Recognition of an exposed strand in arsenate reductase ArsC

An exposed strand poses a double chemical problem: its backbone offers hydrogen bonds only to a closely aligned partner, and its side chains must be accommodated without disturbing that alignment. Here the strand and its flanking loops belonged to bacterial arsenate reductase ArsC, and the partner was a 67-residue minibinder. Nothing was assayed; every structure and every effect on binding was predicted by a model.

Target sequence: MKTKVAFICVHNSCRSQMAEALGKLYGNSVFESYSAGTETKHQINQDAARITKELYNTDINQAKKSKLLSDIPEVDIVIKMGCNVVCPILPGKHIEDWGLDGPTGKSDDEFIKTAKTIEEKVKELDRRIENNEIKLD

Starting binder: GMEIFLERKEDYFEVELIVGDNIINFIARRVGEYWLAYFYDIEDAELFDELTNEQKEQIIEALEENQ

Predicted structure:
């Protein structure tokens, strides 16, 4: 059964959406990618959508709206995009915090740096899952 | 181990965890099928992320038993 990964941030409008798209692009043979937020009241960040389309030819606007954790399947691995003060309590899951700063309201260069960092971490995650370096029970 | 102290409110719990030399305080609220922890500051959130899966299971069990 294929490993399921969820990328989580507060609103699921920027970092976690970019991470889901990049997970699908670079990790699809090894894991299924999902994303969600602890809150969802906002549309997809349009700078994130534009930069992701320009860099990776991927349209994250297709998702239309951000999602809550309850809107996605149960997953095996949870990736937090950055430390925040609202966290789901998820026993029995492998959880990582990638510690990314949010690029919202910043320059295109910040969105590009964020996207490239996510790409590298997704590829690293792909290798770790494929090589059984993450204990999943 | 970890000691868990709960104070039940109308629709949430005030939670205090004692783990070794650390004290972690947060509010736990049920949202859908999940429990969300709301931390007063980032240091407590970081300490919480260091908890084991077994410790997180203990927290869930305590919340569910007192719901």
């Amino acid at each position: 059964m294929k490993t399921k990964v969820a990328f989580i941030c507060v609103h699921n409008s920027c970092r976690s959406q970019m991470a889901e798209a990049l997970g699908k692009l670079y990790g699809n043979s090894v894991f299924e990618s999902y994303s969600a937020g602890t809150e969802t009241k906002h549309q997809i960040n349009q700078d994130a959508a534009r930069i992701t389309k320009e860099l990776y030819n991927t349209d994250i606007n297709q998702a239309k709206k951000s999602k809550l954790l309850s809107d996605i399947p149960e997953v095996d691995i949870v990736i937090k995009m950055g430390c925040n003060v609202v966290c789901p309590i998820l026993p029995g899951k492998h959880i990582e915090d990638w510690g990314l700063d949010g690029p919202t309201g910043k320059s295109d260069d910040e969105f590009i740096k964020t996207a490239k960092t996510i790409e590298e971490k997704v590829k690293e995650l792909d290798r770790r899952i494929e090589n059984n370096e993450i204990k999943l029970d | 181990g970890m000691e868990i102290f709960l104070e039940r409110k109308e629709d949430y719990f005030e939670v205090e965890l004692i783990v070794g030399d650390n004290i972690i305080n947060f509010i736990a609220r049920r949202v859908g099928e999940y429990w969300l922890a709301y931390f007063y500051d980032i240091e407590d959130a970081e300490l919480f992320d260091e908890l084991t899966n077994e410790q997180k299971e203990q927290i869930i069990e305590a919340l569910e038993e007192n719901q």

Initially, W35, A37 and F39 in the binder's fourth strand made backbone hydrogen bonds with target I89, C87 and V85, respectively. The binder's first helix reached target K80, C83 and I89, and its second lay against I89, P91 and G92. Each mutant of the binder was built from, and compared with, the best design so far, called the baseline.

1. A37I with K56V, compared with the baseline, produced far looser predicted binding. Strand residue A37 had paired with target C87 and touched I89, while K56 in the second helix had rested on target P91. The mutant could not be placed reliably. A branched isoleucine may have crowded the strand pairing, but loss of the lysine could equally have been responsible.

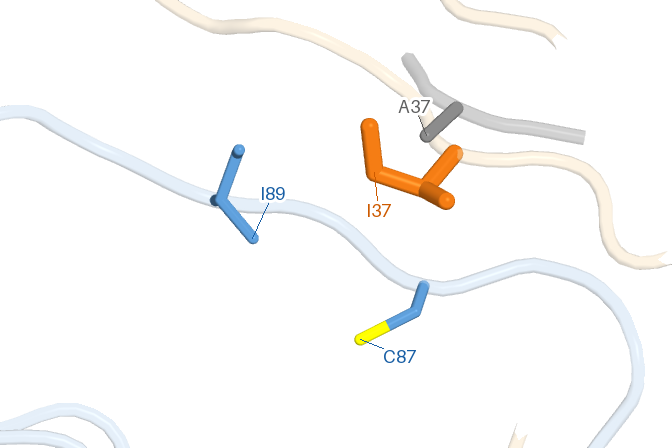
Binder mutation A37I beside target C87 and I89, with the old side chain in gray, the new in orange and target residues in blue. Dashes in these pictures mark polar contacts in a single prediction; the text counts only contacts that most of the models share.

2. For V31Q, the computed result was tighter binding. Valine, in the third strand, had made no lasting contact with the target. The longer glutamine hydrogen-bonded to the backbone of target T38 and lay against L68, suggesting that its reach and polar tip extended the interface. V31Q entered the baseline.

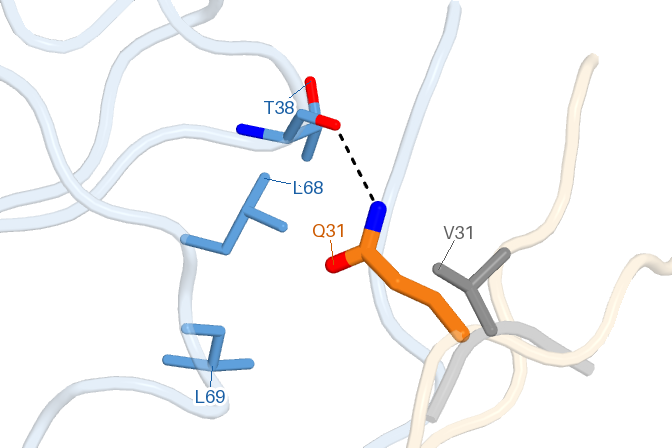
V31Q beside target T38, L68 and L69.

3. The predicted effect of F39A with E57R was favorable for binding. Alanine kept the strand's backbone bond to target V85 but gave up contact with C87. Binder A37 and F48 now met that cysteine, and binder A45 met target V85, as though removing the ring let its neighbors settle closer. In the second helix, R57 touched target P91 as glutamate had. Both mutations were kept, their separate contributions unknown.

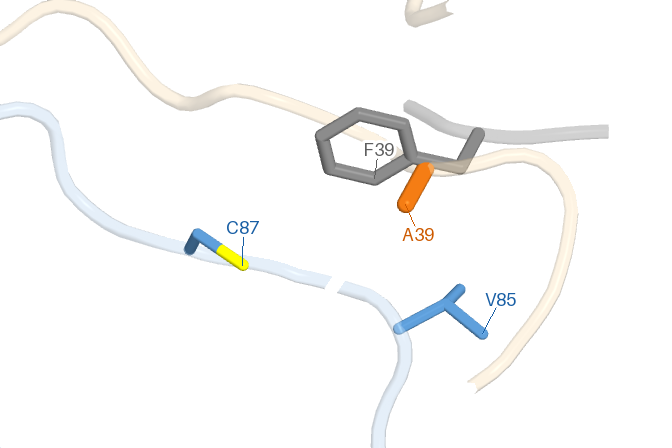
F39A beside target V85 and C87.

4. In the model, A39M with D49M appeared neutral. M39 added contact with target V86, while M49, in the first helix, exchanged a salt bridge to target K80 for packing against K80, I95 and E96. Binder A37 and A45 lost their contacts with target C87 and V85, respectively. Gains and losses may have cancelled, and the baseline stood.

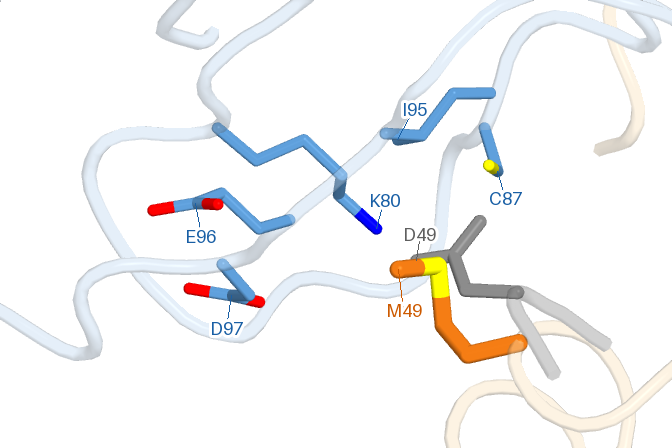
D49M among target K80, C87, I95, E96 and D97.

5. Relative to the baseline, D41E with I59K gave much looser predicted binding. Loop residue D41 had only grazed target V85, as I59 in the second helix had grazed target I89. No dependable bound arrangement emerged, which such slight contacts did not explain. Replacing a hydrophobic side chain with a charged one may have disturbed the binder's own packing.

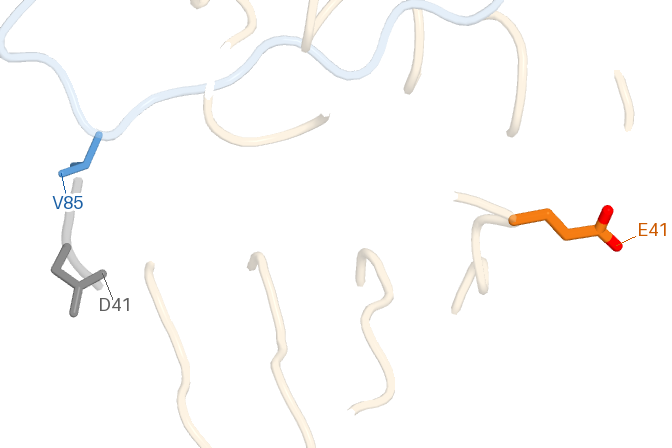
D41E, laid onto the earlier design's pose, near target V85.

6. Binding was computed to be essentially unaltered by Y38E with A45Y. Glutamate preserved the strand's contact with target V86. In the first helix, Y45 traded contact with target V85 for hydrogen bonds to K80 and D97 and packing against N84 and C87. Losses elsewhere perhaps offset this: binder A37 left target C87, and binder N53 lost a hydrogen bond to target D137. The pair was not adopted.

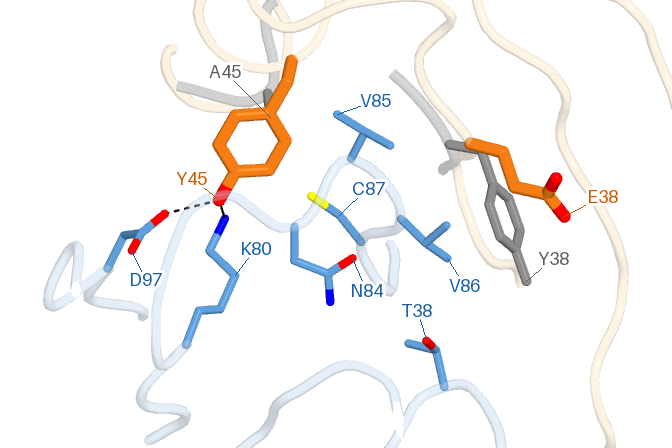
A45Y and Y38E with target K80, N84, V85, V86, C87 and D97.

7. The modelled effect of K56R was strongly unfavorable. Lysine had lain across target I89 and P91. Arginine kept P91 but left I89, touching target I95 and hydrogen-bonding to the backbone of L90 and K93, while binder A45 parted from target V85. Since the charge was conserved, the likely fault was shape, with the broad guanidinium group drawing the side chain out of a better fit.

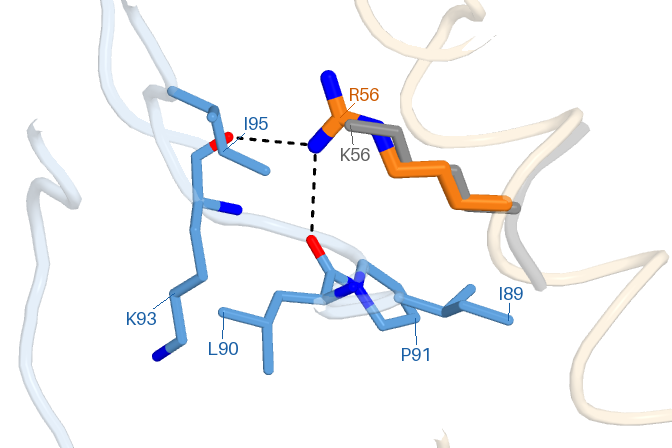
K56R among target I89, L90, P91, K93 and I95.

8. K56Y with R57A appeared, by prediction, to compromise binding severely. Tyrosine still covered target I89 and P91, and alanine still touched P91, although binder A45 again lost target V85. These contacts hardly accounted for so large a decline. Removing positive charge from the second helix, near the acidic end of the target chain, may have mattered.

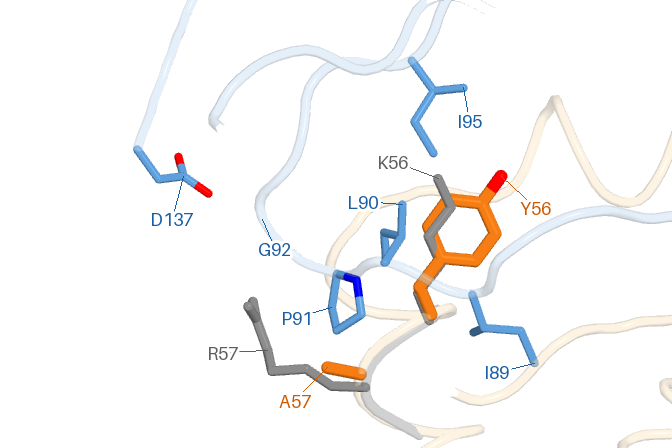
K56Y and R57A near target I89, P91, G92 and D137.

9. I42M with I60V produced predicted binding about equivalent to the baseline's. In the first helix, M42 retained target N84 and V85 but lost C83; in the second, V60 retained target I89 and added P91. Both side chains remained hydrophobic, which probably made the exchanges tolerable. Neither was kept.

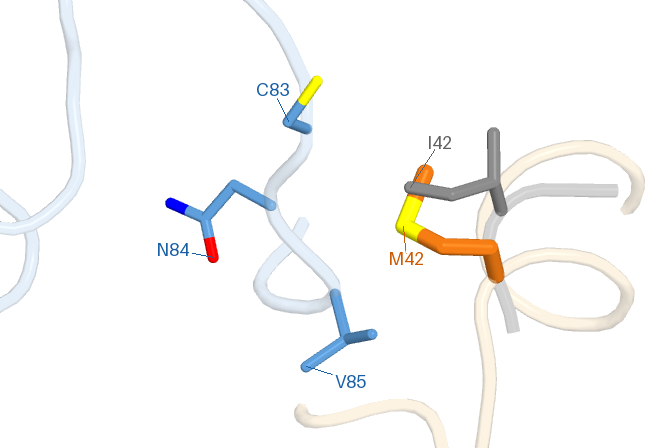
I42M beside target C83, N84 and V85.

10. For E33D with D49E, computation returned essentially unchanged binding. Neither acid at binder loop position 33 engaged the target consistently. E49 preserved the salt bridge to target K80 and also touched C87, so the extra methylene seemed to be accommodated without evident benefit. The baseline was retained.

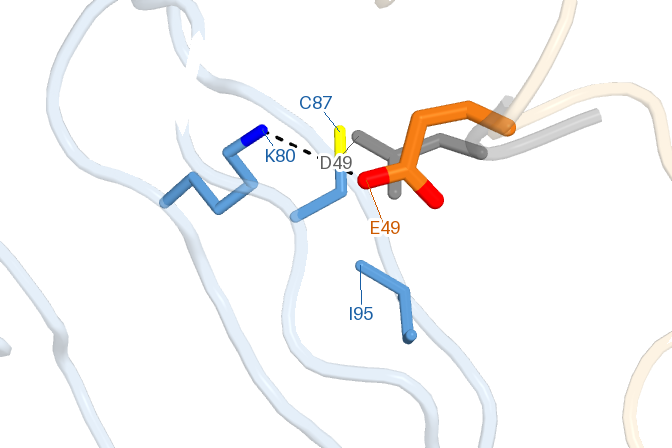
D49E beside target K80, C87 and I95.

11. The predicted effect of I42H with F48Y, both in the first helix, was highly unfavorable. H42 lost target N84, Y48 kept target C87 but lost I89, and binder N53 no longer bonded to target D137. Each mutation brought a polar group to a largely nonpolar surface, a plausible cost that could not be assigned to either alone.

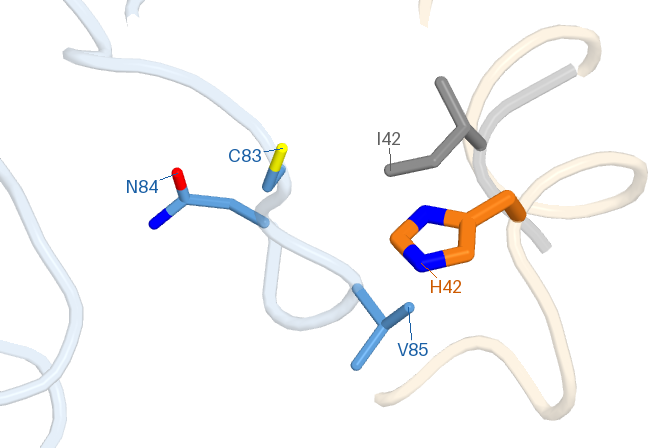
I42H beside target C83, N84 and V85.

12. In the model, F26I with A39E appeared to weaken binding greatly. Position 26, in the third strand, lost its faint contact with target I89. E39 kept the backbone bond to target V85 but ceased to pack against it, and the contacts that binder A37, A45 and F48 had gained in mutant 3 disappeared. A carboxylate probably suited this hydrophobic patch poorly, though removing F26 may also have loosened the binder's core.

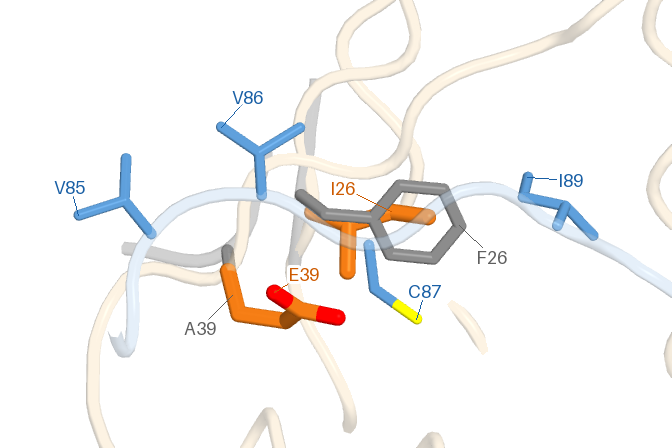
A39E and F26I with target V85, V86, C87 and I89.

13. Against the baseline, L36F with N53S produced tighter predicted binding. On the pairing strand, phenylalanine kept target V86 and P88 and reached T38 and L69 as well. In the second helix, serine preserved the hydrogen bonds to target D137 and the G92 backbone while adding contact with P91. Broader coverage apparently outweighed the loss of packing between binder A37 and target C87. The mutations were carried forward together.

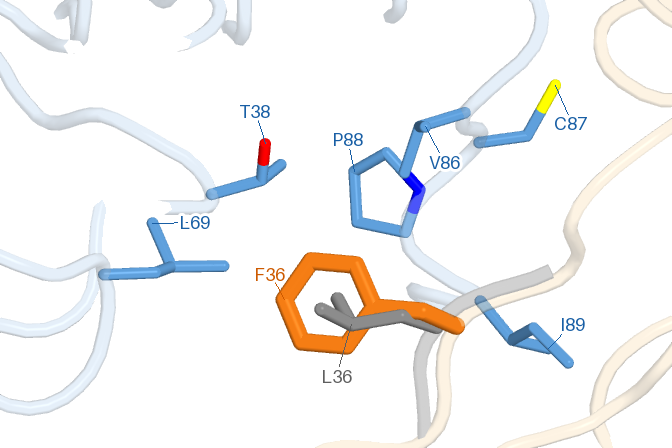
L36F among target T38, L69, V86 and P88.

14. Much weaker binding was computed for S53V. Valine lay against target P91 and G92, but the hydrogen bonds to the G92 backbone and D137 were gone. Asparagine and serine had both supplied them, so this single mutation suggested that the position needed a polar side chain, for which nonpolar contact was no substitute.

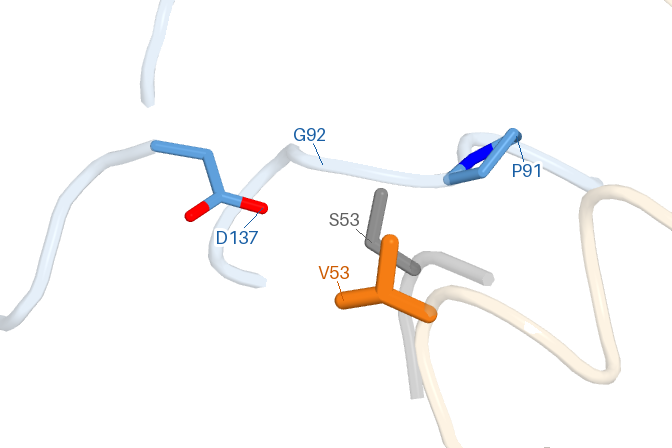
S53V beside target P91, G92 and D137.

15. The modelled effect of E33K with Y38E was favorable. Binder E33 had by now come to touch target S70, whereas lysine found no regular partner; E38 touched target V86 as tyrosine had. The contacts did not explain the gain. Y38E had earlier been part of a neutral pair, but with a different partner and baseline, so E33K could not take sole credit. Both were retained.

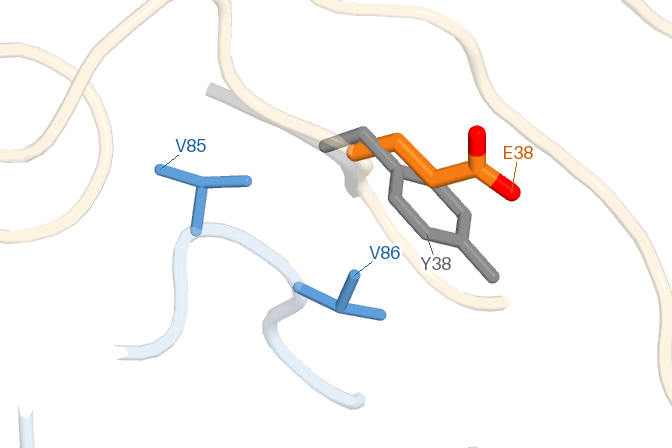
Y38E beside target V85 and V86.

16. E61D appeared neutral in the prediction. Neither side chain at this second-helix position made persistent contact with the target. Binder S53 lost its hydrogen bond to target D137 without evident cost, hinting that its bond to the target G92 backbone mattered more. The baseline stayed as it was.

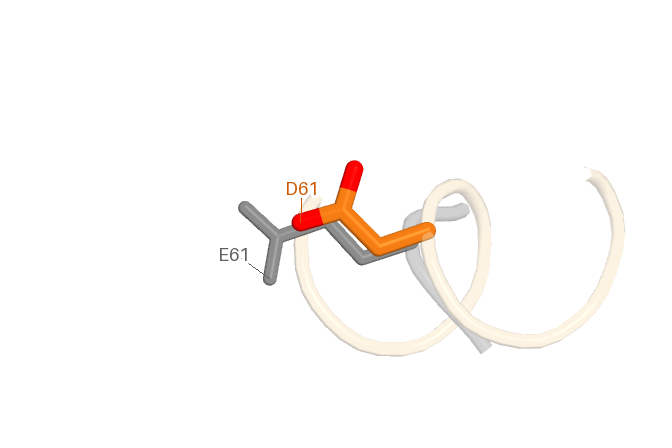
E61D, with no target residue close enough to be drawn.

17. Y12H with I42M gave predicted binding comparable to the baseline's. Binder loop position 12 stayed out of steady contact, while M42 kept target C83 and V85 and added N84. The flexible methionine seemed an adequate replacement for isoleucine, but neither mutation was adopted.

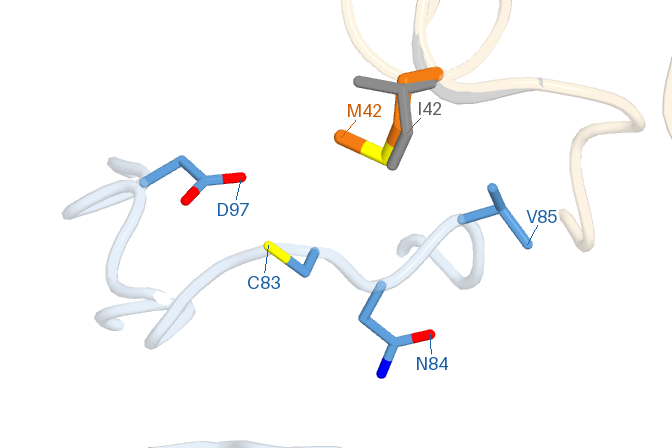
I42M near target C83, N84, V85 and D97.

18. For A45L with F48L, the computed result was weaker binding. L45 added target C87, while L48 lost it and kept I89. Binder F26 and F36 gained contact with target I89 and C87, respectively, but binder W35 stopped packing against target I89, and binder A39 and I42 against target V85. Moving bulk along the first helix apparently unsettled the neighboring strand's fit, and the pair was discarded.

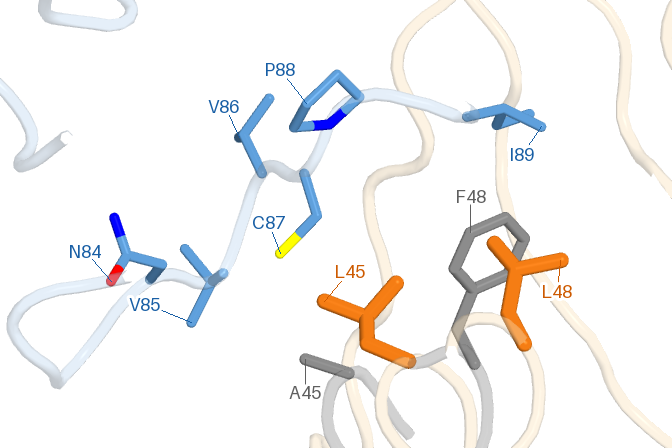
A45L and F48L along target N84 through I89.

19. The predicted effect of I18L with I42M was neutral. Position 18, in the binder's second strand, had no stable target contact before or after. M42 again added target N84 to C83 and V85, reinforcing the inference that either hydrophobic side chain served here. The baseline was unchanged.

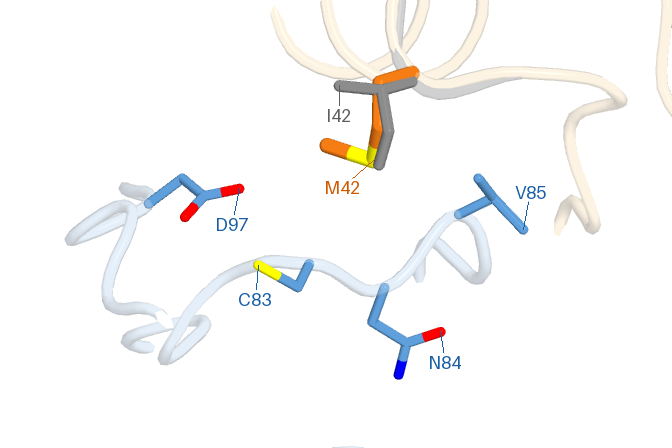
I42M with target C83, N84, V85 and D97.

The best design was mutant 15, which carried V31Q, E33K, L36F, Y38E, F39A, N53S and E57R. Its predicted binding was far better than that of the starting binder, and its interface was modelled with confidence.

Final binder: GMEIFLERKEDYFEVELIVGDNIINFIARRQGKYWFAEAYDIEDAELFDELTSEQKRQIIEALEENQ

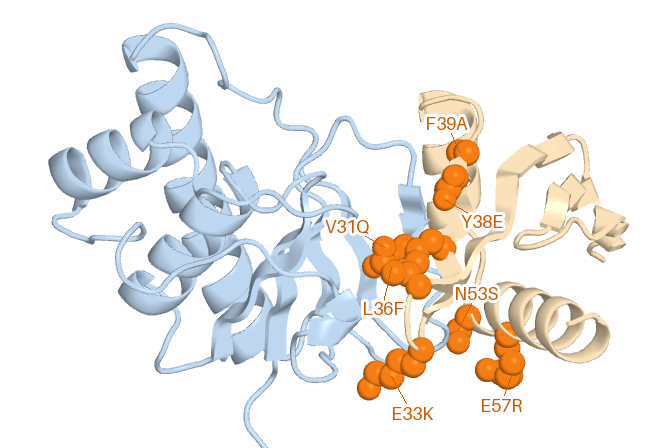
The final complex, with the target in pale blue, the binder in pale orange and side chains that differ from the start as orange spheres.

The predictions favored a binder whose W35, A37 and A39 paired with the backbone of target I89, C87 and V85. Alanine served at 37 and 39, and methionine at 39 was tolerated in a pair. Around this pairing they favored aromatic cover: binder Y34 on target L69, S70 and L90, binder F36 across target T38, L69, V86 and P88, and binder F48 on target C87 and I89. Hydrophobic residues at 42 and 60 completed the packing, with lysine at 56 lying over target I89 and P91 and binder R57 beside it. At the margins, glutamine at 31 and a small polar residue at 53 bonded to the target backbone. Binder positions 38, 45 and 49 appeared more permissive.

The predictions most clearly disfavored valine at 53 and arginine at 56, and every mutant that replaced K56 fared far worse. With less certainty, because the mutations came in pairs, they argued against branching at 37, charge at 39 or 59, histidine at 42, and replacement of F48.